User: The target is a DnaB helicase-like protein from Murinocardiopsis flavida: MAPLVVSLESVPAITDPEEAIRSPELAVLSARAHGEENGVVYALYAALMHLDKETGTLYTDYALATLLEPARKQLEDMLATGTYEFQSDFFKRQIAEEVTKGQAESVLLVLDSRGIEVSEEVRERILACTDRDEAEKWIKRAATAQSADELFD

The starting nanobody, numbered sequentially, is: QVQLQESGGGLVQAGGSLRLSCAASGRTFSLRATGWFRQAPGKEREFVAAVLWRSGSTYYADSVKGRFTISRDNAKNTVFLQMNSLKPEDTAVYYCAGANSLLYILNPDEYDYWGKGTQVTVSS

The predicted pose of the binder on its target:
């Protein structure tokens, strides 16, 4: 146990499910402080679902007593419907958004590491991508492209 | 232990309405959720609707959304299912169920207590 006193303002936003699983208590605080940020409620949900049913019920009661709206209701819905189809579209959308953001950032990282110049317009186009298949295609092309224009068909 | 008793079933014409009641007794403080399930002959028991005791949040199967309303009377430990615009496909034995956890409440295996069921028959 770390006897560190942490204010809510200094708690990081935990969006990585593996990090939340390793520290469920911190995941609850993250969701209390940053519950409207994409991926934060999902990470907490993953942590709670990783726990056994008895422990998960205890932490769920704590989380639902602590979180602010709309994060509290979002978590409640995910937990209540977890094994049925009702949550799958919401859950898939959250995951897809995180993957697409990571892919877009990776495209820019690869191009930068290869010394390929990226205009502000191209940078904005890449970061605005919401199509996972397109972002994945761009990552693969970034490894061999000679200019940023080669990413696009 | 919690005991659950359904009432209000019966025969009704298509387009009609019925109101089911589920009275809970015993250690009702431990309940986190009450749900309604139904089972037609030869089919698996399926989720209909549920309400969470602490928050009052409600959940519905897609097949009944807009037609059925679950509600509760905390003072009497009773949950109601108002069934409107009934169709022949709604014919089934309806079961009230109680759970000590709000997790996975659409899954009948997660419910700890069950009523004996009440028959609802919707004629053409």
């Amino acid at each position: 146990m770390a006897p560190l006193v942490v204010s809510l303002e200094s708690v990081p936003a935990i969006t990585d499910p593996e990090e939340a699983i390793r520290s469920p208590e911190l995941a609850v605080l993250s969701a209390r402080a940053h519950g409207e940020e994409n991926g934060v409620v999902y990470a907490l949900y993953a942590a709670l679902m990783h726990l056994d049913k008895e422990t998960g019920t205890l932490y769920t009661d704590y989380a639902l007593a602590t979180l602010l709206e709309p994060a509290r209701k979002q978590l409640e819905d995910m937990l209540a419907t977890g094994t049925y189809e009702f949550q799958s579209d919401f859950f898939k959308r959250q995951i897809a958004e995180e993957v697409t953001k990571g892919q877009a950032e990776s495209v820019l990282l690869v191009l930068d590491s290869r010394g390929i110049e990226v205009s502000e317009e191209v940078r904005e186009r890449i970061l605005a991508c919401t199509d996972r298949d397109e972002a994945e295609k761009w990552i693969k092309r970034a490894a061999t492209a000679q200019s940023a224009d080669e990413l696009f068909d | 232990q919690v005991q659950l008793q359904e009432s209000g079933g019966g025969l009704v014409q298509a387009g009609g309405s019925l109101r089911l009641s589920c009275a809970a007794s015993g250690r009702t403080f431990s309940l986190r959720a009450t749900g309604w399930f139904r089972q037609a002959p030869g089919k698996e028991r399926e989720f209909v609707a549920a309400v969470l005791w602490r928050s009052g949040s409600t959940y519905y199967a897609d097949s009944v959304k807009g037609r059925f309303t679950i509600s509760r009377d905390n003072a009497k430990n009773t949950v109601f299912l108002q069934m409107n615009s009934l169709k022949p496909e709604d014919t089934a034995v309806y079961y009230c169920a109680g759970a000590n956890s709000l997790l996975y409440i659409l899954n009948p295996d997660e419910y700890d207590y069950w009523g004996k069921g009440t028959q609802v028959t919707v004629s053409s």

Expert: All structures and binding outcomes here are computed, not measured.

User: What do Y59F and Y104F do? Nanobody Y59 hydrogen-bonds to target D77, while Y104 lies against target M49, G82 and T83.

Expert: Predicted affinity decreases sharply, and no reliable pose emerges. Each ring loses only a hydroxyl, so the D77 bond may matter, though either change could be responsible.

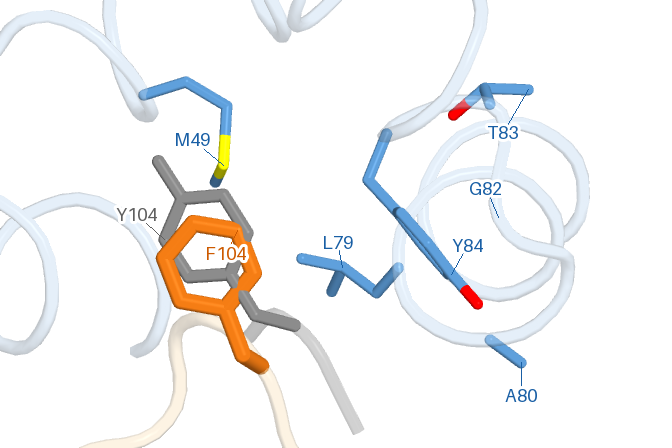
Y104F near target M49, G82 and T83, with the old side chain gray, the new one orange and target residues blue. Each close-up shows one of several predicted models, with close polar atoms joined by dashes; the description keeps to bonds found in a majority of the models.

User: What about L102Y with Y104N? In CDR3, L102 rests on target T60 and L79, and Y104 shares a backbone hydrogen bond with L79.

Expert: This variant ranks better and becomes the current lead. Y102 contacts target T57, T60 and L64 and hydrogen-bonds to D61. N104 keeps the L79 bond and adds one to the target's G82 backbone. The added polar bonds plausibly help, but neither change is isolated.

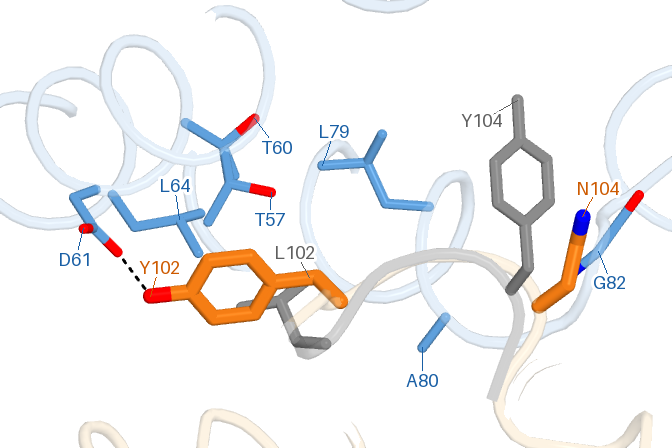
L102Y and Y104N beside target T60, D61, L79 and G82.

User: Next are R32Y, S57T and S101P. R32 in CDR1 forms a salt bridge with target D61, S57 hydrogen-bonds to target E76, and S101 touches target K53.

Expert: It is expected to be a much weaker binder, with no dependable pose. Tyrosine cannot replace arginine's charge, and proline may distort CDR3.

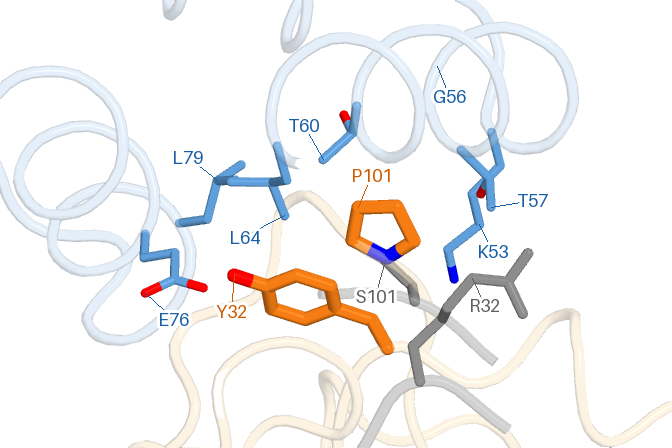
R32Y and S101P near target K53, T57 and T60.

User: And N100S, S101P and L106I? These CDR3 residues respectively graze target T57, touch K53 and lean on T81.

Expert: The variant ranks far worse and cannot be placed with confidence. Proline at 101 again comes under suspicion, since it restricts the backbone, though it never appears alone.

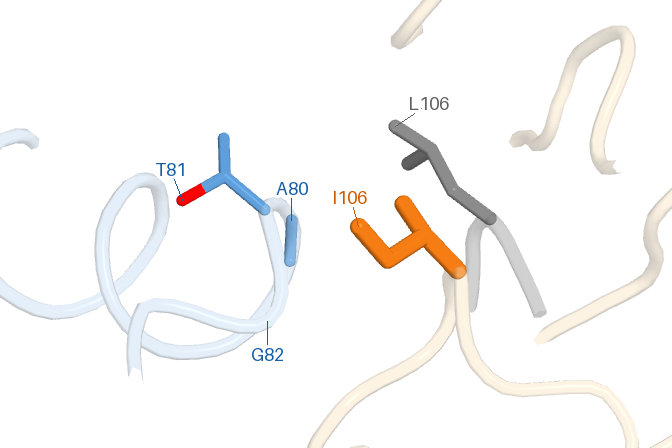
L106I beside target A80, T81 and G82.

User: How do S57R and Y59F fare? In CDR2, S57 bonds to target E76 and Y59 to target D77.

Expert: Predicted affinity decreases. R57 forms salt bridges with both acids, while F59 sits against target E76 and A80 without a hydrogen bond. The new charge pairs apparently fail to offset the missing hydroxyl or arginine's bulk.

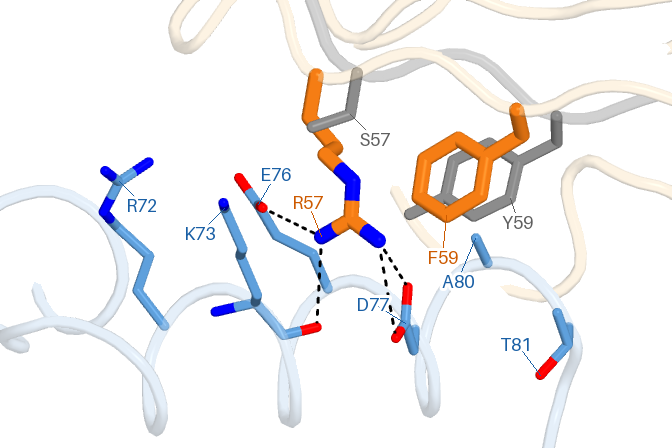
S57R and Y59F near target K73, E76 and D77.

User: What happens with R32T and Y102F, where both old side chains bond to target D61?

Expert: A weaker binder is expected. T32 has no lasting contact, and F102 rests on target T60, L64 and L79 but cannot bond to D61. Nanobody E110 also loses its salt bridge with target K53. Leaving D61 without these partners is the likely cost.

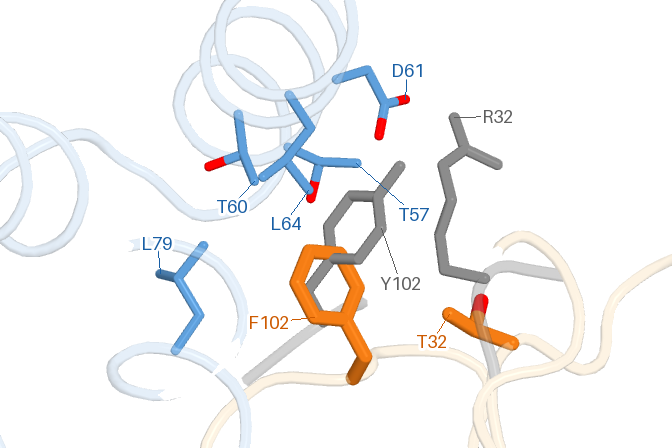
R32T and Y102F around target T60, D61 and L64.

User: Consider F29S and S57T. F29 in CDR1 makes no steady contact, and S57 hydrogen-bonds to target E76.

Expert: Predicted affinity increases, making this the current lead. The nanobody's T57 keeps the bond and also nestles against target K73 and E76, while Y59 gains a bond to E76's backbone. S29 stays off the interface, so threonine's extra methyl is the likelier explanation.

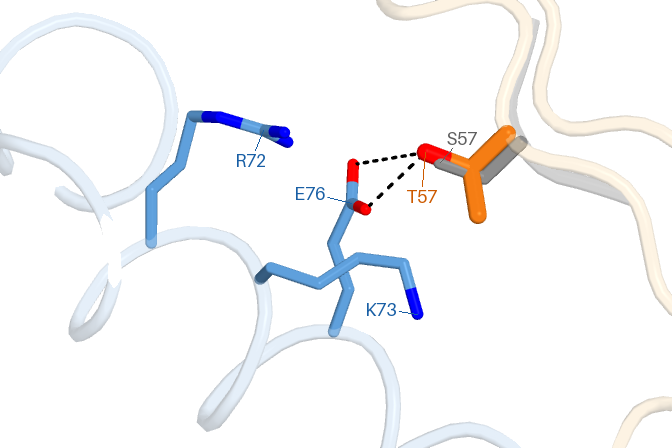
S57T beside target R72, K73 and E76.

User: What of Y59I and Y102S? Y59 bonds to target E76 and D77, while Y102 bonds to target D61 and covers T60, L64 and L79.

Expert: This ranks far worse, with no trustworthy pose. Isoleucine lacks the hydroxyl, and serine is probably too short to span the tyrosine's site.

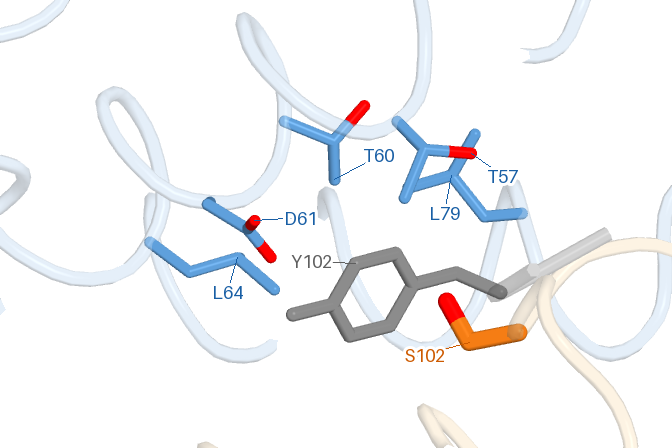
Y102S near target T60, D61 and L64, with the variant laid onto the earlier design's pose.

User: Suppose R32Y and Y102L replace the residues bonded to target D61.

Expert: Predicted affinity decreases steeply, and the pose is unresolved. Leucine served at 102 in the starting design, but alongside R32, so losing both D61 partners may be too much.

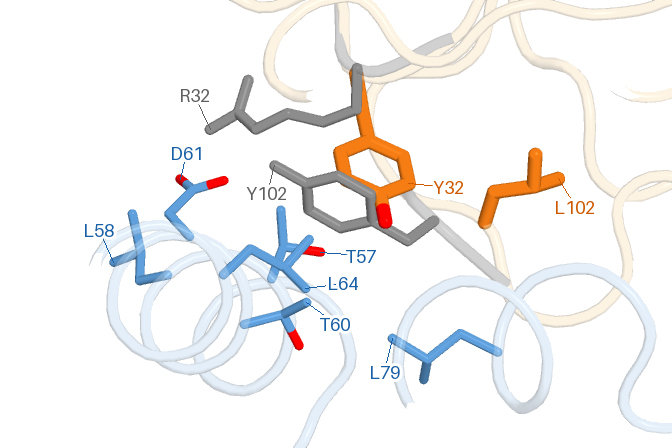
R32Y and Y102L near target T57, D61 and L64, with the variant overlaid on the earlier design's pose.

User: How about N100D, L103I and E110A in CDR3? N100 skims target T57, L103 touches target M49 and L79, and E110 pairs with target K53.

Expert: The variant is expected to be a stronger binder and becomes the current lead. D100 still skims T57, I103 keeps only M49, and A110 loses the salt bridge. Nanobody N104, however, gains a backbone bond with target A80 and contact with T83. The loop may sit better, though the responsible change is unclear.

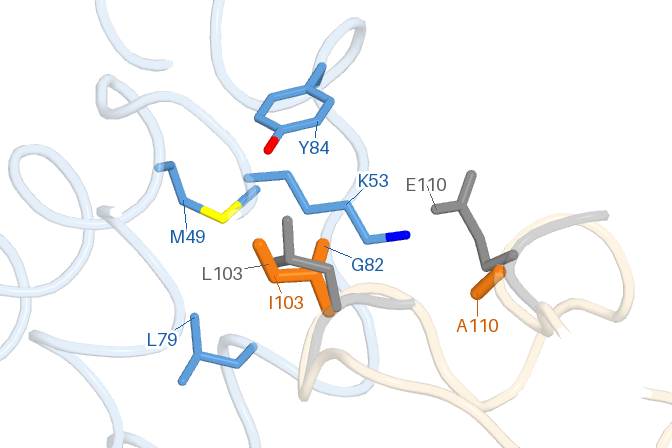
L103I and E110A near target M49, K53 and L79.

User: And S55A with Y102H? S55 in CDR2 hydrogen-bonds to target E76, and Y102 to target D61.

Expert: That pair ranks far worse. A55 cannot make the E76 bond. H102 still bonds to D61 but no longer reaches target L79, and nanobody N104 loses its bond with target A80. A bond to D61 thus seems insufficient by itself.

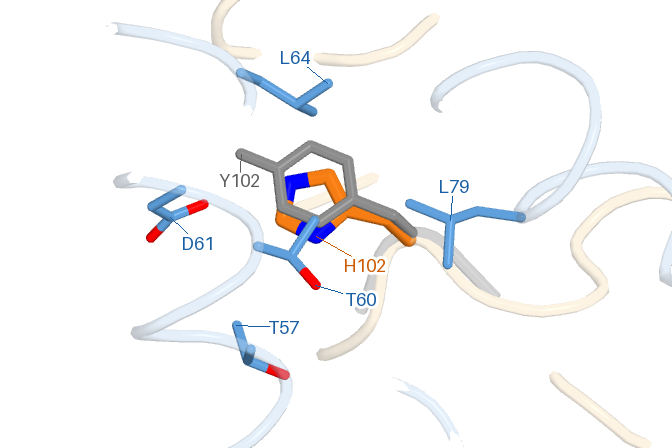
Y102H among target T60, D61, L64 and L79.

User: What follows from Y59S, I103L and D112E? Y59 bonds to target E76 and D77, I103 touches target M49, and D112 pairs with target K53.

Expert: A much weaker binder is predicted. E112 keeps the salt bridge and L103 adds target Y84, but S59 bonds to the target's A80 backbone instead of either acid. The nanobody's S55 and N104 lose their bonds to target E76 and L79, suggesting that shortening residue 59 shifts the interface.

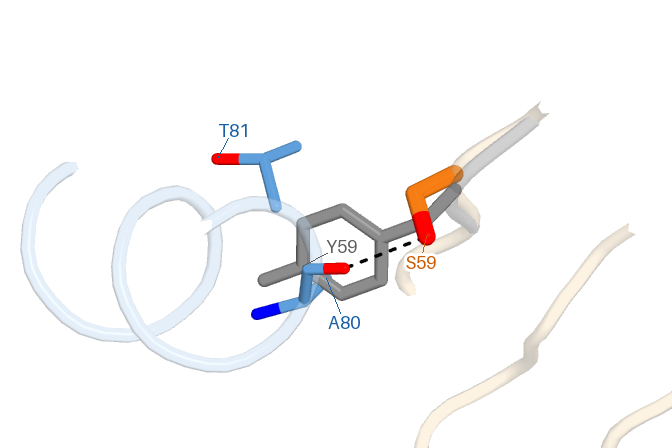
Y59S by target A80 and T81, with the old binder laid onto the new pose.

User: Take Y102L, N104F and D109S. Y102 bonds to target D61, N104 to the target's L79 and A80 backbone, and D109 has no stable contact.

Expert: Predicted affinity decreases greatly. F104 reaches target M49, Q87, F90 and F91, and S109 touches F91, but the D61 bond from 102 and the A80 bond from 104 disappear. Extra hydrophobic contact apparently does not repay those losses.

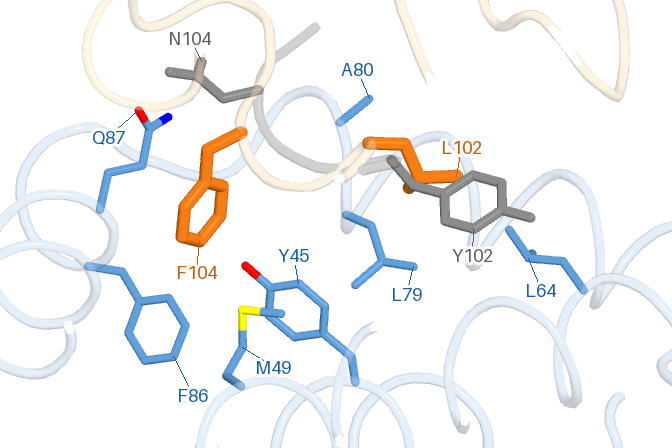
Y102L and N104F near target M49, L64, L79 and Q87.

User: What about S29F and N104H? S29 is off the interface, while N104 lies on target G82 and T83 and bonds to L79 and A80.

Expert: The ranking is essentially unchanged, so the current lead stays. F29 makes no steady contact, and H104 retains just the L79 backbone bond. Both positions seem to allow some latitude, and N104's other contacts may be dispensable.

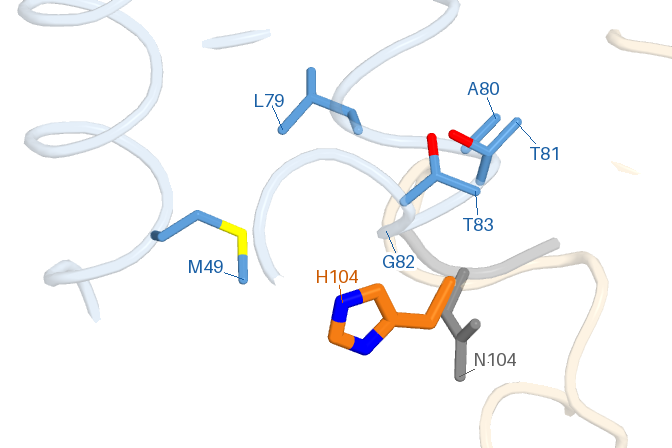
N104H beside target L79, A80, G82 and T83.

User: How do R32V, L106I and D112W do? R32 and D112 form salt bridges with target D61 and K53, and L106 brushes target A80 and T81.

Expert: They rank far worse. V32 and W112 hardly reach the target. Nanobody D100 takes over K53, and I106 gains a backbone bond with A80 as N104 loses its own. The unreplaced salt bridge to D61 is a plausible cause.

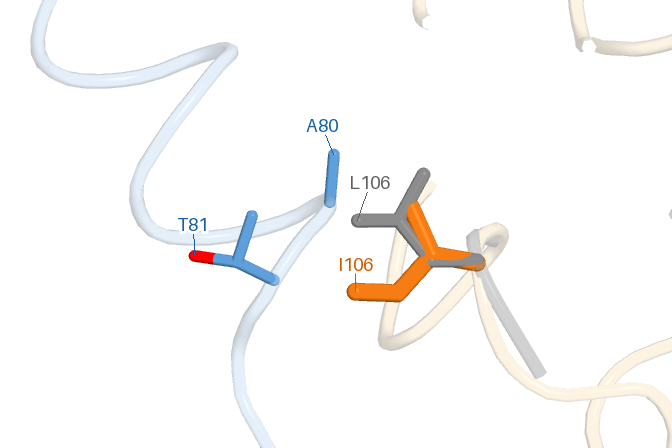
L106I next to target A80 and T81.

User: And L52H, S101H and Y102D? L52 rests on target E76, S101 grazes target K53 and T57, and Y102 bonds to target D61.

Expert: This is expected to be a far weaker binder, with no credible pose. Aspartate at 102 removes the ring and would probably repel D61, though the histidines may contribute.

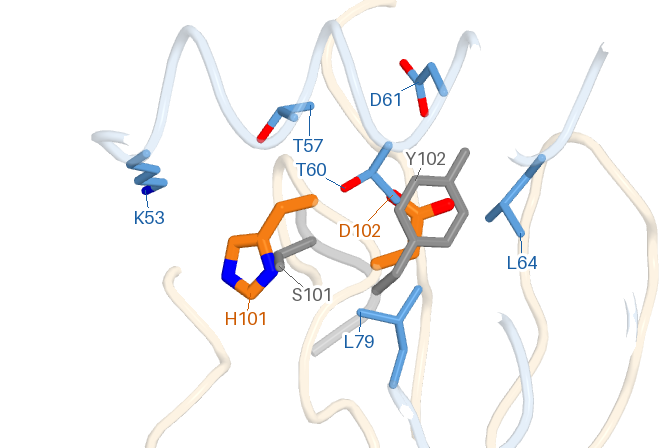
S101H and Y102D near target K53, T57, D61 and L64.

User: Which design is best overall?

Expert: The current lead, carrying F29S, S57T, N100D, L102Y, L103I, Y104N and E110A, ranks far better than the start and has a confidently modelled interface: QVQLQESGGGLVQAGGSLRLSCAASGRTSSLRATGWFRQAPGKEREFVAAVLWRSGTTYYADSVKGRFTISRDNAKNTVFLQMNSLKPEDTAVYYCAGADSYINILNPDAYDYWGKGTQVTVSS

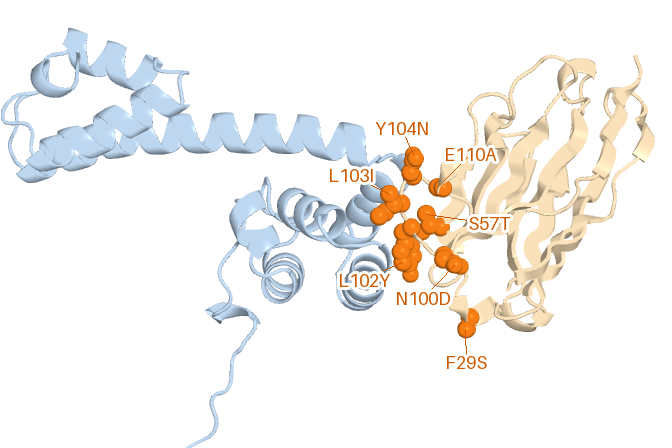
The final complex, with the target pale blue, the binder pale orange and side chains that differ from the start as orange spheres.

User: What does this target want from a binder?

Expert: The predictions favor hydrogen bonds to its helical acids, supported by close packing. Target D61 suits a positive arginine at binder position 32 and a tyrosine at 102, whose ring covers target T60, L64 and L79. Target E76 and D77 suit small hydroxyl side chains at 55 and 57, with tyrosine at 59.

In CDR3, the favored design sets the backbone of 104 and 105 against target L79 and A80, with asparagine or histidine acceptable at 104. Hydrophobic I103 meets target M49, and acidic D112 meets target K53.

The predictions disfavor replacing R32, Y59 or Y102, putting proline at 101, and trading polar bonds for hydrophobic bulk. Every variant combines changes, so these preferences for individual positions remain inferences.